# Fitting a nanobody to a peptidase M15A domain protein

The surface this nanobody covers is mostly helical. One stretch is rich in charged side chains, and another presents a hydrophobic patch of methionine, alanine and leucine beside two glutamates. Both belong to the target, a peptidase M15A C-terminal domain-containing protein from Synergistaceae.

Target sequence: MADLRRFKCRCCGECRMDPRYLKLFDALEDRWGPLRVTSGYRCQRHNRAVGGVAHSLHTKGLAADVACVKARQPELGEMAKALGFNQVVLYPMRGFVHLGVKT

Starting nanobody: QVQLQESGGGLVQPGGSLRLSCAASGRISSDSLSSWFRQAPGKEREFVAVADGYRGTKFYADSVQGRFTVSRDDAKNTVYLQMNSLKPEDTAVYYCAILSEGPSGTWKRYWGQGTQVTVSA

Modelled complex:
């Protein structure tokens, strides 16, 4: 896991990513290729500001949203699930995939 | 195409062990992702373990970490799940799933039909 800056909360700069999540994300990138993180860790204030649910995995460092064109989202989702991501939500009209790990 | 058949399930007492096998027929890429999932009655199917053929890495769900071991035997086209220190909450149908690259570079997931594991006194 080379660059954690892409996971920083956009409002406060904190990056409280779970280390096990990061290893899993690195495995996904090894297989898929580079992923552009559009939302990583969210502090509680930022999570509320963007309309996130109170117990969002983003506030726990257990989720990231990655840019992905509609046509490729199903394949990315299946690869993520195969690696152990268990909260995978596709947003074809918004151009991203939510990659989370519920514990 | 590819067909997967699980075996090795059964009834076992708490604290016991079982070894599940998943035999594949047909072509599987050497860098496939070989995963185990399980589904208990009334619950969602959940991830258990994966053996990543690309780098040989393995990942486990927290609930099984330290008790289960996933492995691959590429010569036999078979994936294994060694389950030790079994608990009643491990009772489920266990499914093998393999994500393999097809001829055009598109990844496809194949599922087995499942094998029942029951842990009860």
């Amino acid at each position: 896991m080379a660059d954690l800056r892409r996971f920083k909360c956009r409002c406060c700069g904190e990056c409280r990513m779970d280390p096990r999540y990061l290893k899993l994300f690195d495995a996904l990138e090894d297989r898929w290729g580079p992923l552009r993180v559009t939302s990583g860790y969210r502090c509680q204030r930022h999570n509320r500001a963007v309309g996130g649910v109170a117990h969002s995995l983003h506030t726990k460092g257990l989720a990231a949203d990655v840019a992905c064109v509609k046509a490729r989202q199903p394949e990315l989702g299946e690869m993520a699930k195969a690696l152990g991501f268990n909260q995978v939500v596709l947003y074809p009209m918004r151009g991203f995939v939510h990659l989370g790990v519920k514990t | 195409q590819v067909q997967l058949q699980e075996s090795g399930g059964g009834l076992v007492q708490p604290g016991g062990s079982l070894r599940l096998s998943c035999a594949a027929s047909g072509r599987i890429s050497s860098d496939s992702l070989s995963s185990w999932f399980r589904q208990a009655p009334g619950k969602e199917r959940e991830f258990v373990a994966v053996a990543d053929g690309y780098r040989g890495t393995k990942f486990y769900a927290d609930s099984v970490q330290g008790r289960f071991t996933v492995s691959r035997d590429d010569a036999k086209n078979t994936v294994y799940l060694q389950m030790n220190s079994l608990k009643p909450e491990d009772t489920a149908v266990y499914y093998c799933a393999i994500l393999s690259e097809g001829p055009s570079g598109t990844w496809k997931r194949y599922w087995g039909q499942g094998t029942q594991v029951t842990v009860s006194a």

All structures and changes in binding described here are computer predictions, and none is a measurement. Residues are numbered sequentially along each chain, without an antibody numbering scheme. Each mutation is made in the working design, the best binder so far.

## Design 1: D52E

Binder Asp52, in CDR2, lies against target Arg31 and forms a salt bridge with it. What happens when glutamate lengthens the side chain?

Prediction: The effect is strongly negative, and the model cannot place the binder reliably. Since the charge is preserved, the extra methylene probably spoils the fit against Arg31.

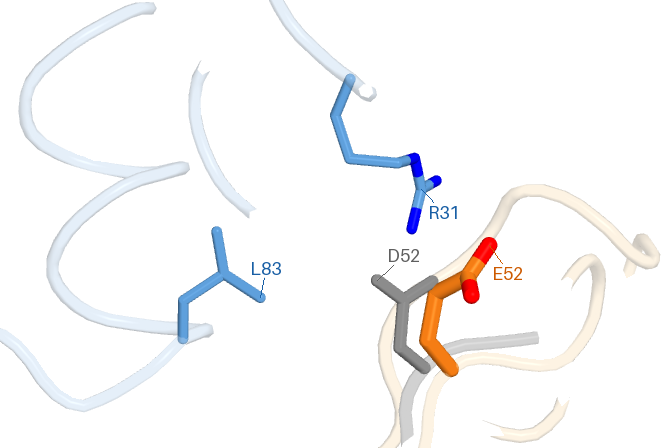
D52E is overlaid on the earlier pose, with the old side chain gray, the new one orange, and target Arg31 and Leu83 blue. Throughout, dashed lines are the polar contacts of just the one model drawn; only those that persist from model to model count as bonds in the text.

## Design 2: G105L

Binder Gly105, in CDR3, has no lasting contact with the target. How does leucine fare here?

Prediction: It underperforms badly in silico, and no dependable pose emerges. Contacts do not explain this, though the loop may need glycine's flexibility or small size.

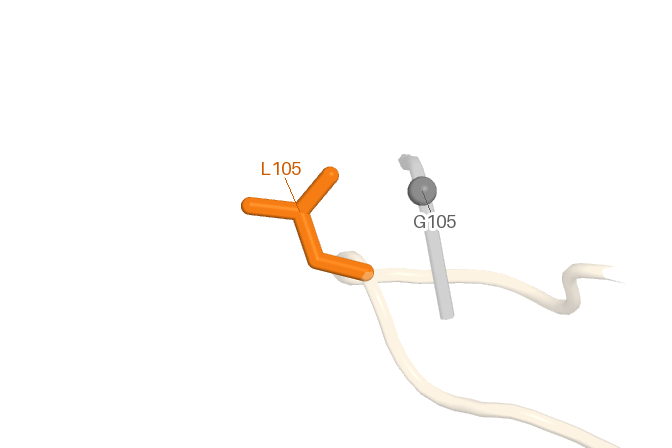
G105L is overlaid on the earlier pose, with no target residue near enough to show.

## Design 3: D52L

What if leucine, similar in shape but uncharged, replaces binder Asp52 in its pairing with target Arg31?

Prediction: The design is far less likely to bind, by the model, and its placement is uncertain. Together with D52E, this suggests that the site needs both negative charge and short reach.

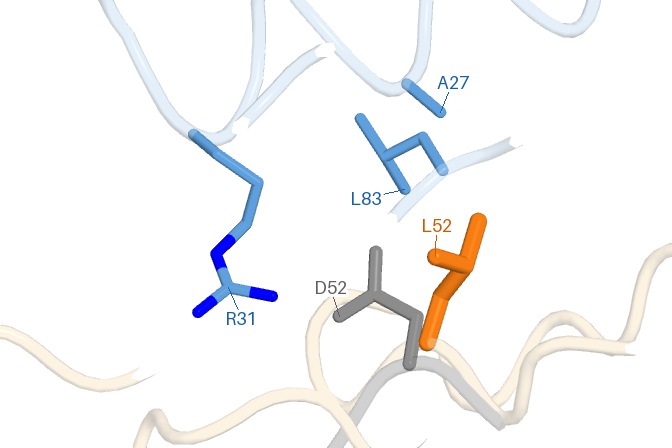
D52L is superimposed on the earlier pose beside target Ala27, Arg31 and Leu83.

## Design 4: S35M

Binder Ser35, in CDR1, hydrogen-bonds to the backbone of target Ala82. What does methionine do in its place?

Prediction: The mutation is expected to reduce affinity sharply, and it yields no convincing complex. Methionine lacks the hydroxyl and is probably too long for a spot so near the target's backbone.

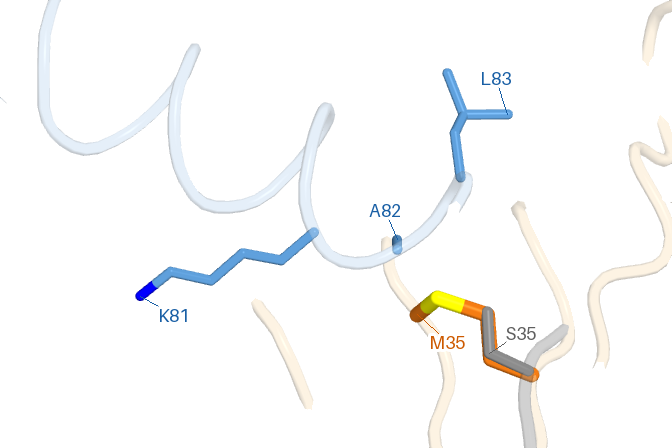
S35M is overlaid on the earlier pose near target Lys81, Ala82 and Leu83.

## Design 5: Y54N

Binder Tyr54, in CDR2, rests against target Asp30 and Arg31. How does the smaller asparagine compare?

Prediction: It underperforms in silico, leaving the binding orientation unresolved. A short, neutral amide may be unable to cover the surface that the ring reaches.

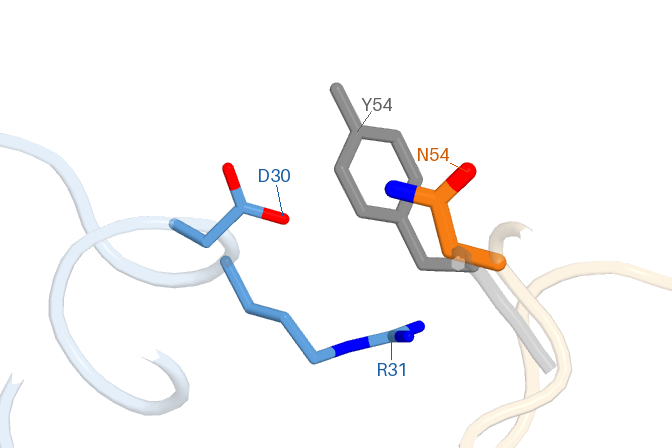
Y54N is shown with target Asp30 and Arg31.

## Design 6: W107Y

Binder Trp107, in CDR3, leans on target Met79. What follows from exchanging it for tyrosine?

Prediction: The effect is negative, with no trustworthy pose to inspect. The smaller, more polar ring may cover Met79 less well in this design, although that need not make tryptophan essential.

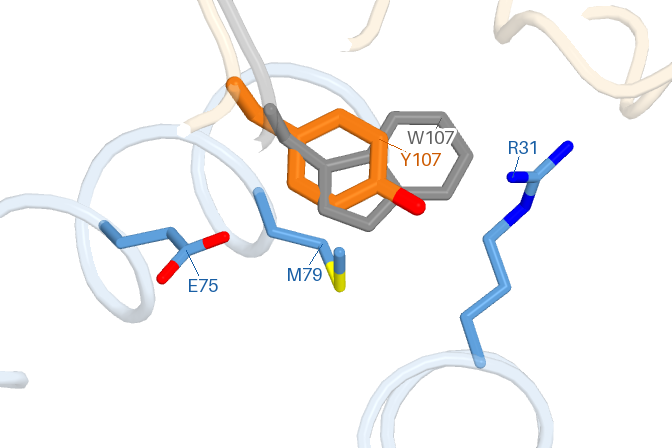
W107Y appears among target Arg31, Glu75 and Met79.

## Design 7: R55Q

Binder Arg55, in CDR2, lies against target Asp30 and forms a salt bridge with it. What does neutral glutamine change?

Prediction: Binding becomes much less likely, by the model, which finds no clear arrangement for the pair. Losing arginine's charge and reach beside an acidic residue is a plausible cause. The starting nanobody remains the working design.

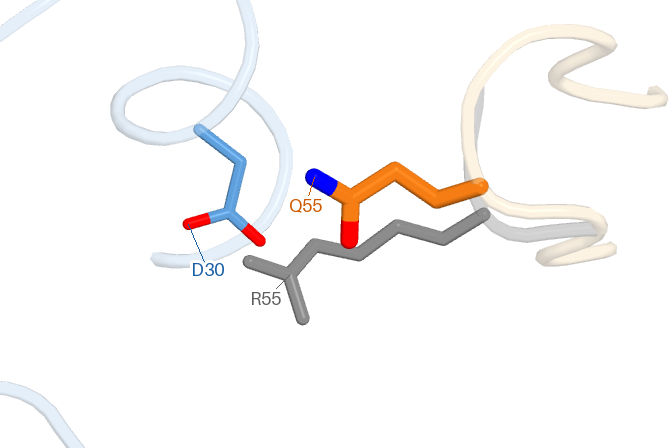
R55Q is shown beside target Asp30.

## Design 8: Y54R

Binder Tyr54 contacts both an acid, target Asp30, and a base, target Arg31. How does arginine fare between them?

Prediction: It outperforms tyrosine in silico by a wide margin, and Y54R enters the working design. Arg54 forms a salt bridge with Asp30 and hydrogen-bonds to its backbone, while still lying against Arg31. These bonds appear to outweigh the repulsion between the two arginines.

Nearby, the backbone of binder Ser32 gains a hydrogen bond to target Arg31. Binder Arg55 trades its salt bridge for contact with target Ala27, and binder Leu33 loses touch with target Ala82.

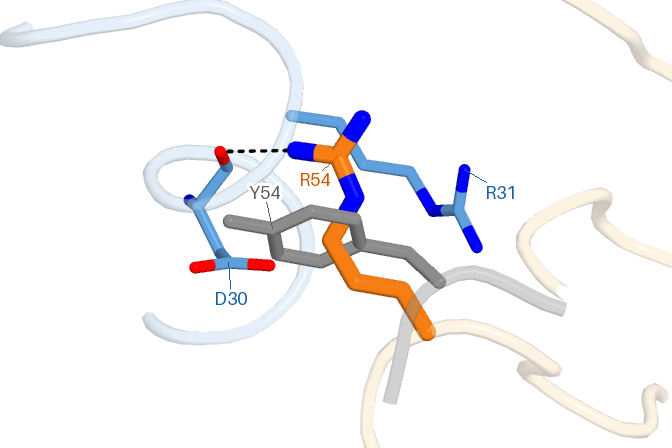
Y54R is shown with target Asp30 and Arg31.

## Design 9: R55I

Binder Arg55 now lies across target Asp26, Ala27 and Asp30 without a salt bridge. What happens with isoleucine?

Prediction: A large drop in affinity is expected. Ile55 only grazes target Leu83, and distant contacts disappear, between binder Asp62 and target Thr103 and between binder Arg109 and the backbone of target Glu78. As with R55Q, the inference is that this acidic surface suits a long, positive side chain.

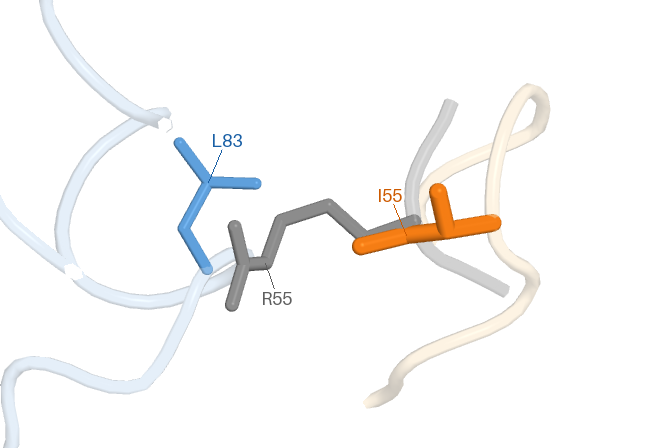
R55I appears near target Leu83, with the old binder overlaid on the new pose.

## Design 10: W107S

In the working design, binder Trp107 touches target Met79 and makes a backbone hydrogen bond to target Glu75. What does shrinking it to serine do?

Prediction: The effect is about neutral, and tryptophan stays. Ser107 gives up those interactions but rests against Glu75. Size alone therefore cannot explain W107Y. Perhaps the interface depends less on this position once Arg54 is present.

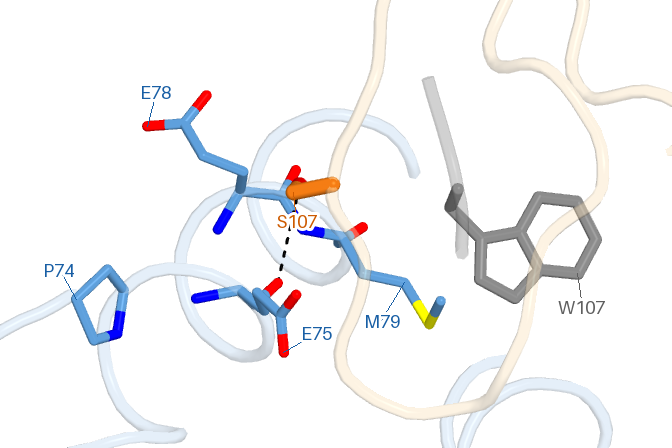
W107S appears with target Pro74, Glu75, Glu78 and Met79, the old binder overlaid on the new pose.

## Design 11: S35F

Binder Ser35 still hydrogen-bonds to the backbone of target Ala82, within the hydrophobic patch. How does phenylalanine compare?

Prediction: It underperforms severely in silico and gives no credible pose. Like methionine, it removes the hydroxyl and adds bulk, so this position probably needs a small hydrogen-bonding residue despite its nonpolar neighbors.

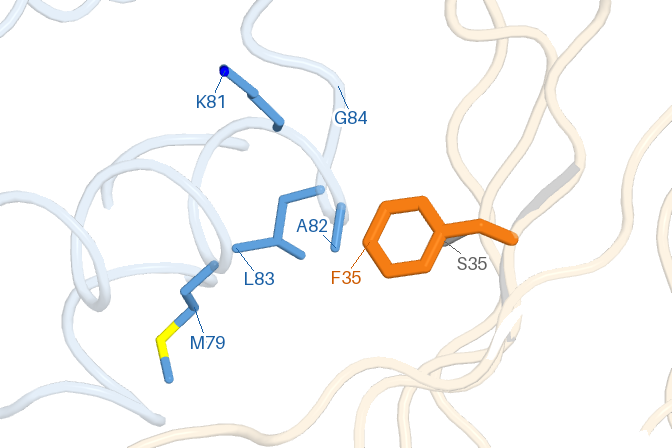
S35F is overlaid on the earlier pose near target Met79, Lys81, Ala82, Leu83 and Gly84.

## Design 12: T57R

Binder Thr57, in CDR2, makes no consistent contact with the target. What is the effect of arginine here?

Prediction: The mutation is expected to enhance affinity, and the working design becomes Y54R/T57R. Arg57 forms salt bridges with target Asp26 and Asp30 and lies against Ala27. Binder Arg55 leaves Ala27 and regains its bridge to Asp30. The added charge pairing likely outweighs a new, unfavorable approach of binder Asp52 to target Asp30.

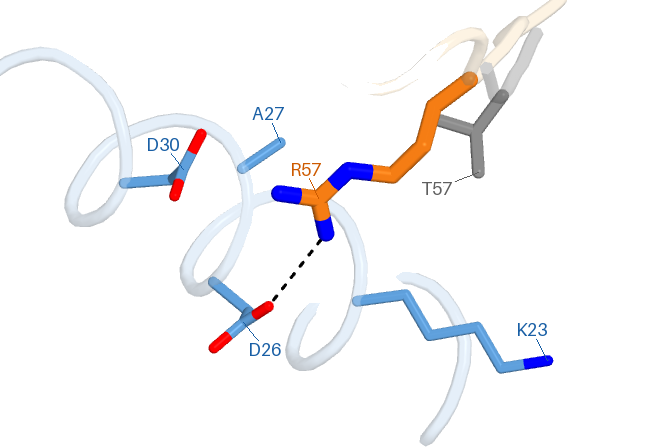
T57R is shown with target Lys23, Asp26, Ala27 and Asp30.

## Design 13: G53E

Binder Gly53, in CDR2, just brushes target Arg31. What does glutamate do near this positive charge?

Prediction: Binding is about as likely as before, by the model, so glycine stays. Glu53 finds no steady partner. Among other shifts, binder Ser32 and Arg54 lose hydrogen bonds, while binder Arg55 and Thr106 gain contact with target Arg31 and Glu75, respectively. These changes may cancel out.

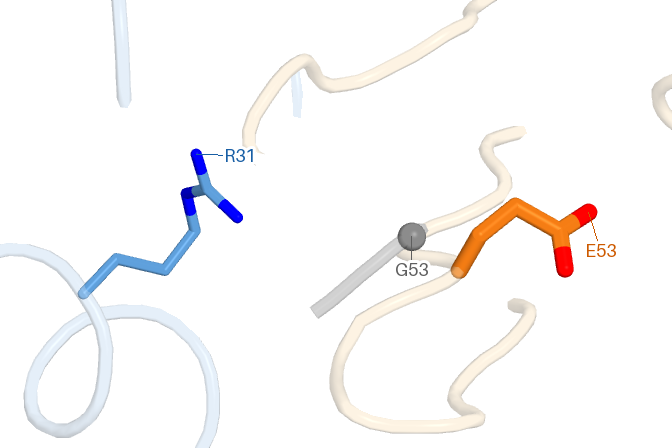
G53E is shown with target Arg31.

## Design 14: T106N

Binder Thr106, in CDR3, makes glancing contact with target Glu75. How does asparagine compare?

Prediction: The two perform alike in silico, and threonine is retained. Asn106 touches Glu75 just as lightly, so the exchange probably alters little at the interface.

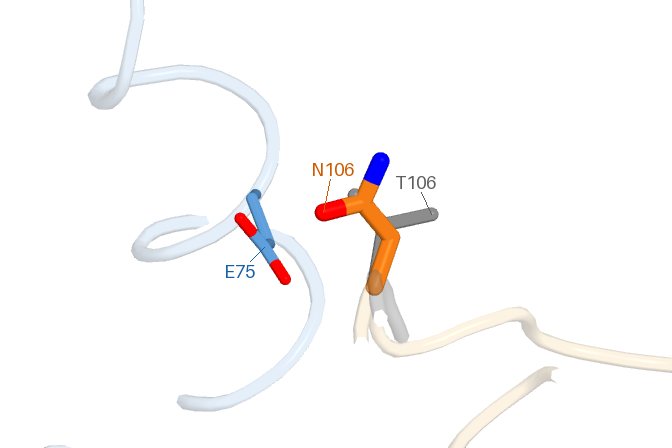
T106N appears beside target Glu75.

## Design 15: R57K

Binder Arg57 pairs with target Asp26 and Asp30 and contacts Ala27. What happens when lysine carries the charge?

Prediction: The effect is negative, and arginine stays. Lys57 holds no persistent contact with the target. Charge alone seems insufficient, perhaps because arginine's longer side chain and broad guanidinium group engage the aspartates more readily.

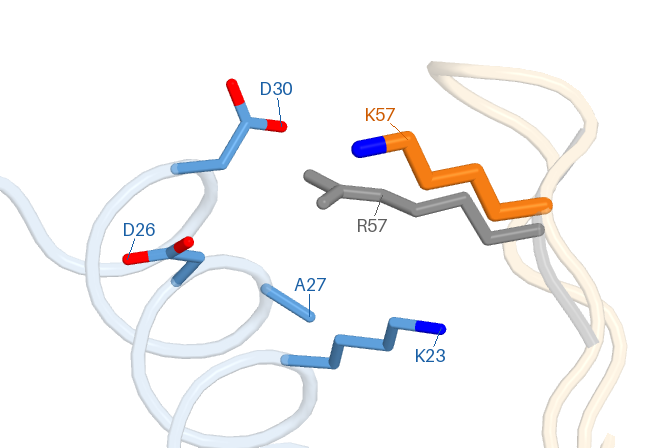
R57K is shown with target Lys23, Asp26, Ala27 and Asp30.

## Design 16: L33I

Binder Leu33, in CDR1, sits against target Arg31 and Leu83. What does its isomer isoleucine change?

Prediction: Expected affinity is essentially unchanged, and leucine is kept. Ile33 preserves both contacts and adds target Ala82. Binder Asp31 gains a salt bridge to target Arg31, and binder Asp52 exchanges its closeness to target Asp30 for contact with Leu83. The site seems to accept either isomer, and extra contacts do not guarantee a gain.

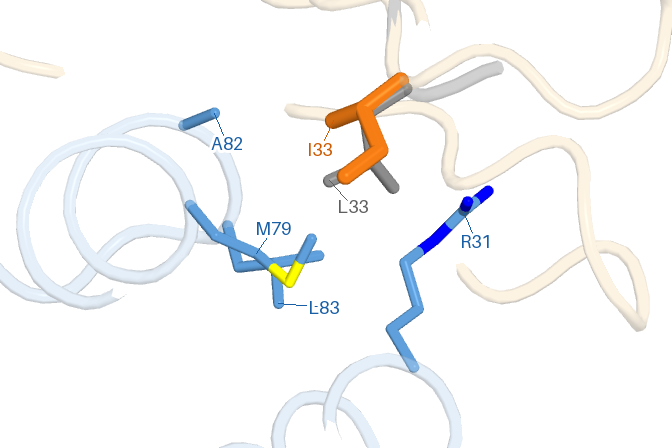
L33I appears among target Arg31, Met79, Ala82 and Leu83.

## Design 17: E101M

Binder Glu101, in CDR3, has no stable contact with the target. What follows from replacing it with methionine?

Prediction: The design is more likely to bind, by the model, and E101M joins the working design. Met101 has no stable contact either, but binder Thr106 now settles against target Glu75, and binder Trp107 reaches target Arg31. The benefit is probably indirect, through a change in how CDR3 sits.

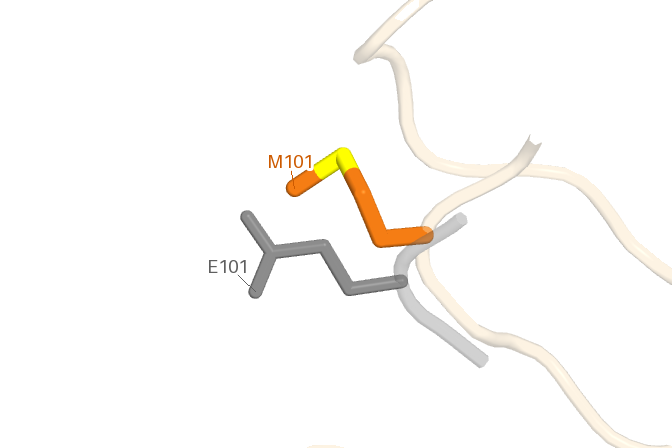
E101M is shown with no target residue close enough to draw.

## Design 18: T106R

Binder Thr106 now rests on target Glu75. How does arginine fare next to this acid?

Prediction: The effect is roughly neutral, so threonine remains. Arg106 lies against Glu75 without forming a salt bridge, which may be why its charge adds no clear benefit.

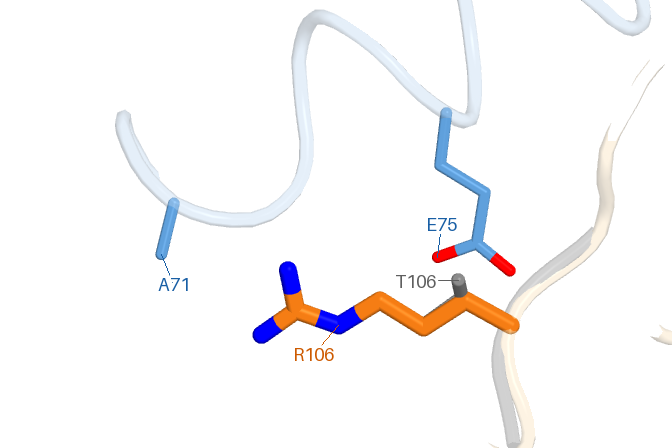
T106R is shown with target Ala71 and Glu75.

## What this target wants

The best design overall is Y54R/T57R/E101M. It far outperforms the starting nanobody in silico, and its interface is predicted with confidence.

Final nanobody: QVQLQESGGGLVQPGGSLRLSCAASGRISSDSLSSWFRQAPGKEREFVAVADGRRGRKFYADSVQGRFTVSRDDAKNTVYLQMNSLKPEDTAVYYCAILSMGPSGTWKRYWGQGTQVTVSA

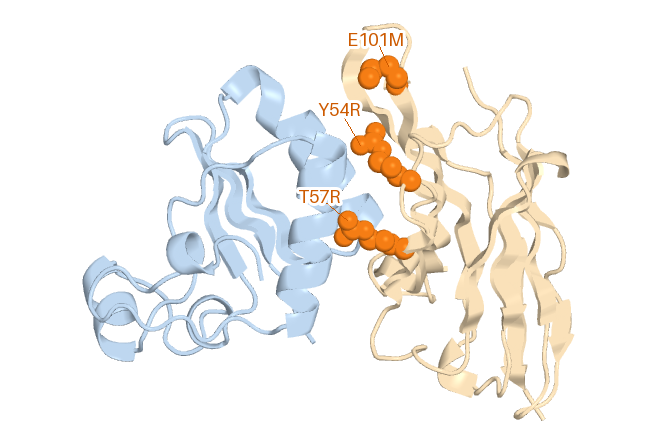
The final complex shows the target in pale blue and the binder in pale orange, with the Y54R/T57R/E101M side chains as orange spheres.

Along the charged helix, the predictions favor arginines at binder positions 54, 55 and 57, facing target Asp26 and Asp30, and a short acid at position 52 for target Arg31. At the hydrophobic patch, they favor a small hydrogen-bonding residue at binder position 35 for the backbone of target Ala82, with leucine or isoleucine at 33.

Other contacts persist but are untested by mutation. Binder Phe47 and Val50 cover target Leu83, binder Leu99 meets target Met79, and binder Phe59 lies on target Lys23, Leu24 and Ala27. Binder Asp62 and Arg109 pair with target Arg20 and Glu78, respectively.

In CDR3, the model prefers methionine to glutamate at 101 and glycine to leucine at 105, although neither position steadily touches the target. Position 106 is tolerant, while 107 gives mixed results. The predictions argue against bulk at 35, a longer or uncharged side chain at 52, a short amide at 54, neutral replacements at 55, and lysine as a substitute for arginine at 57.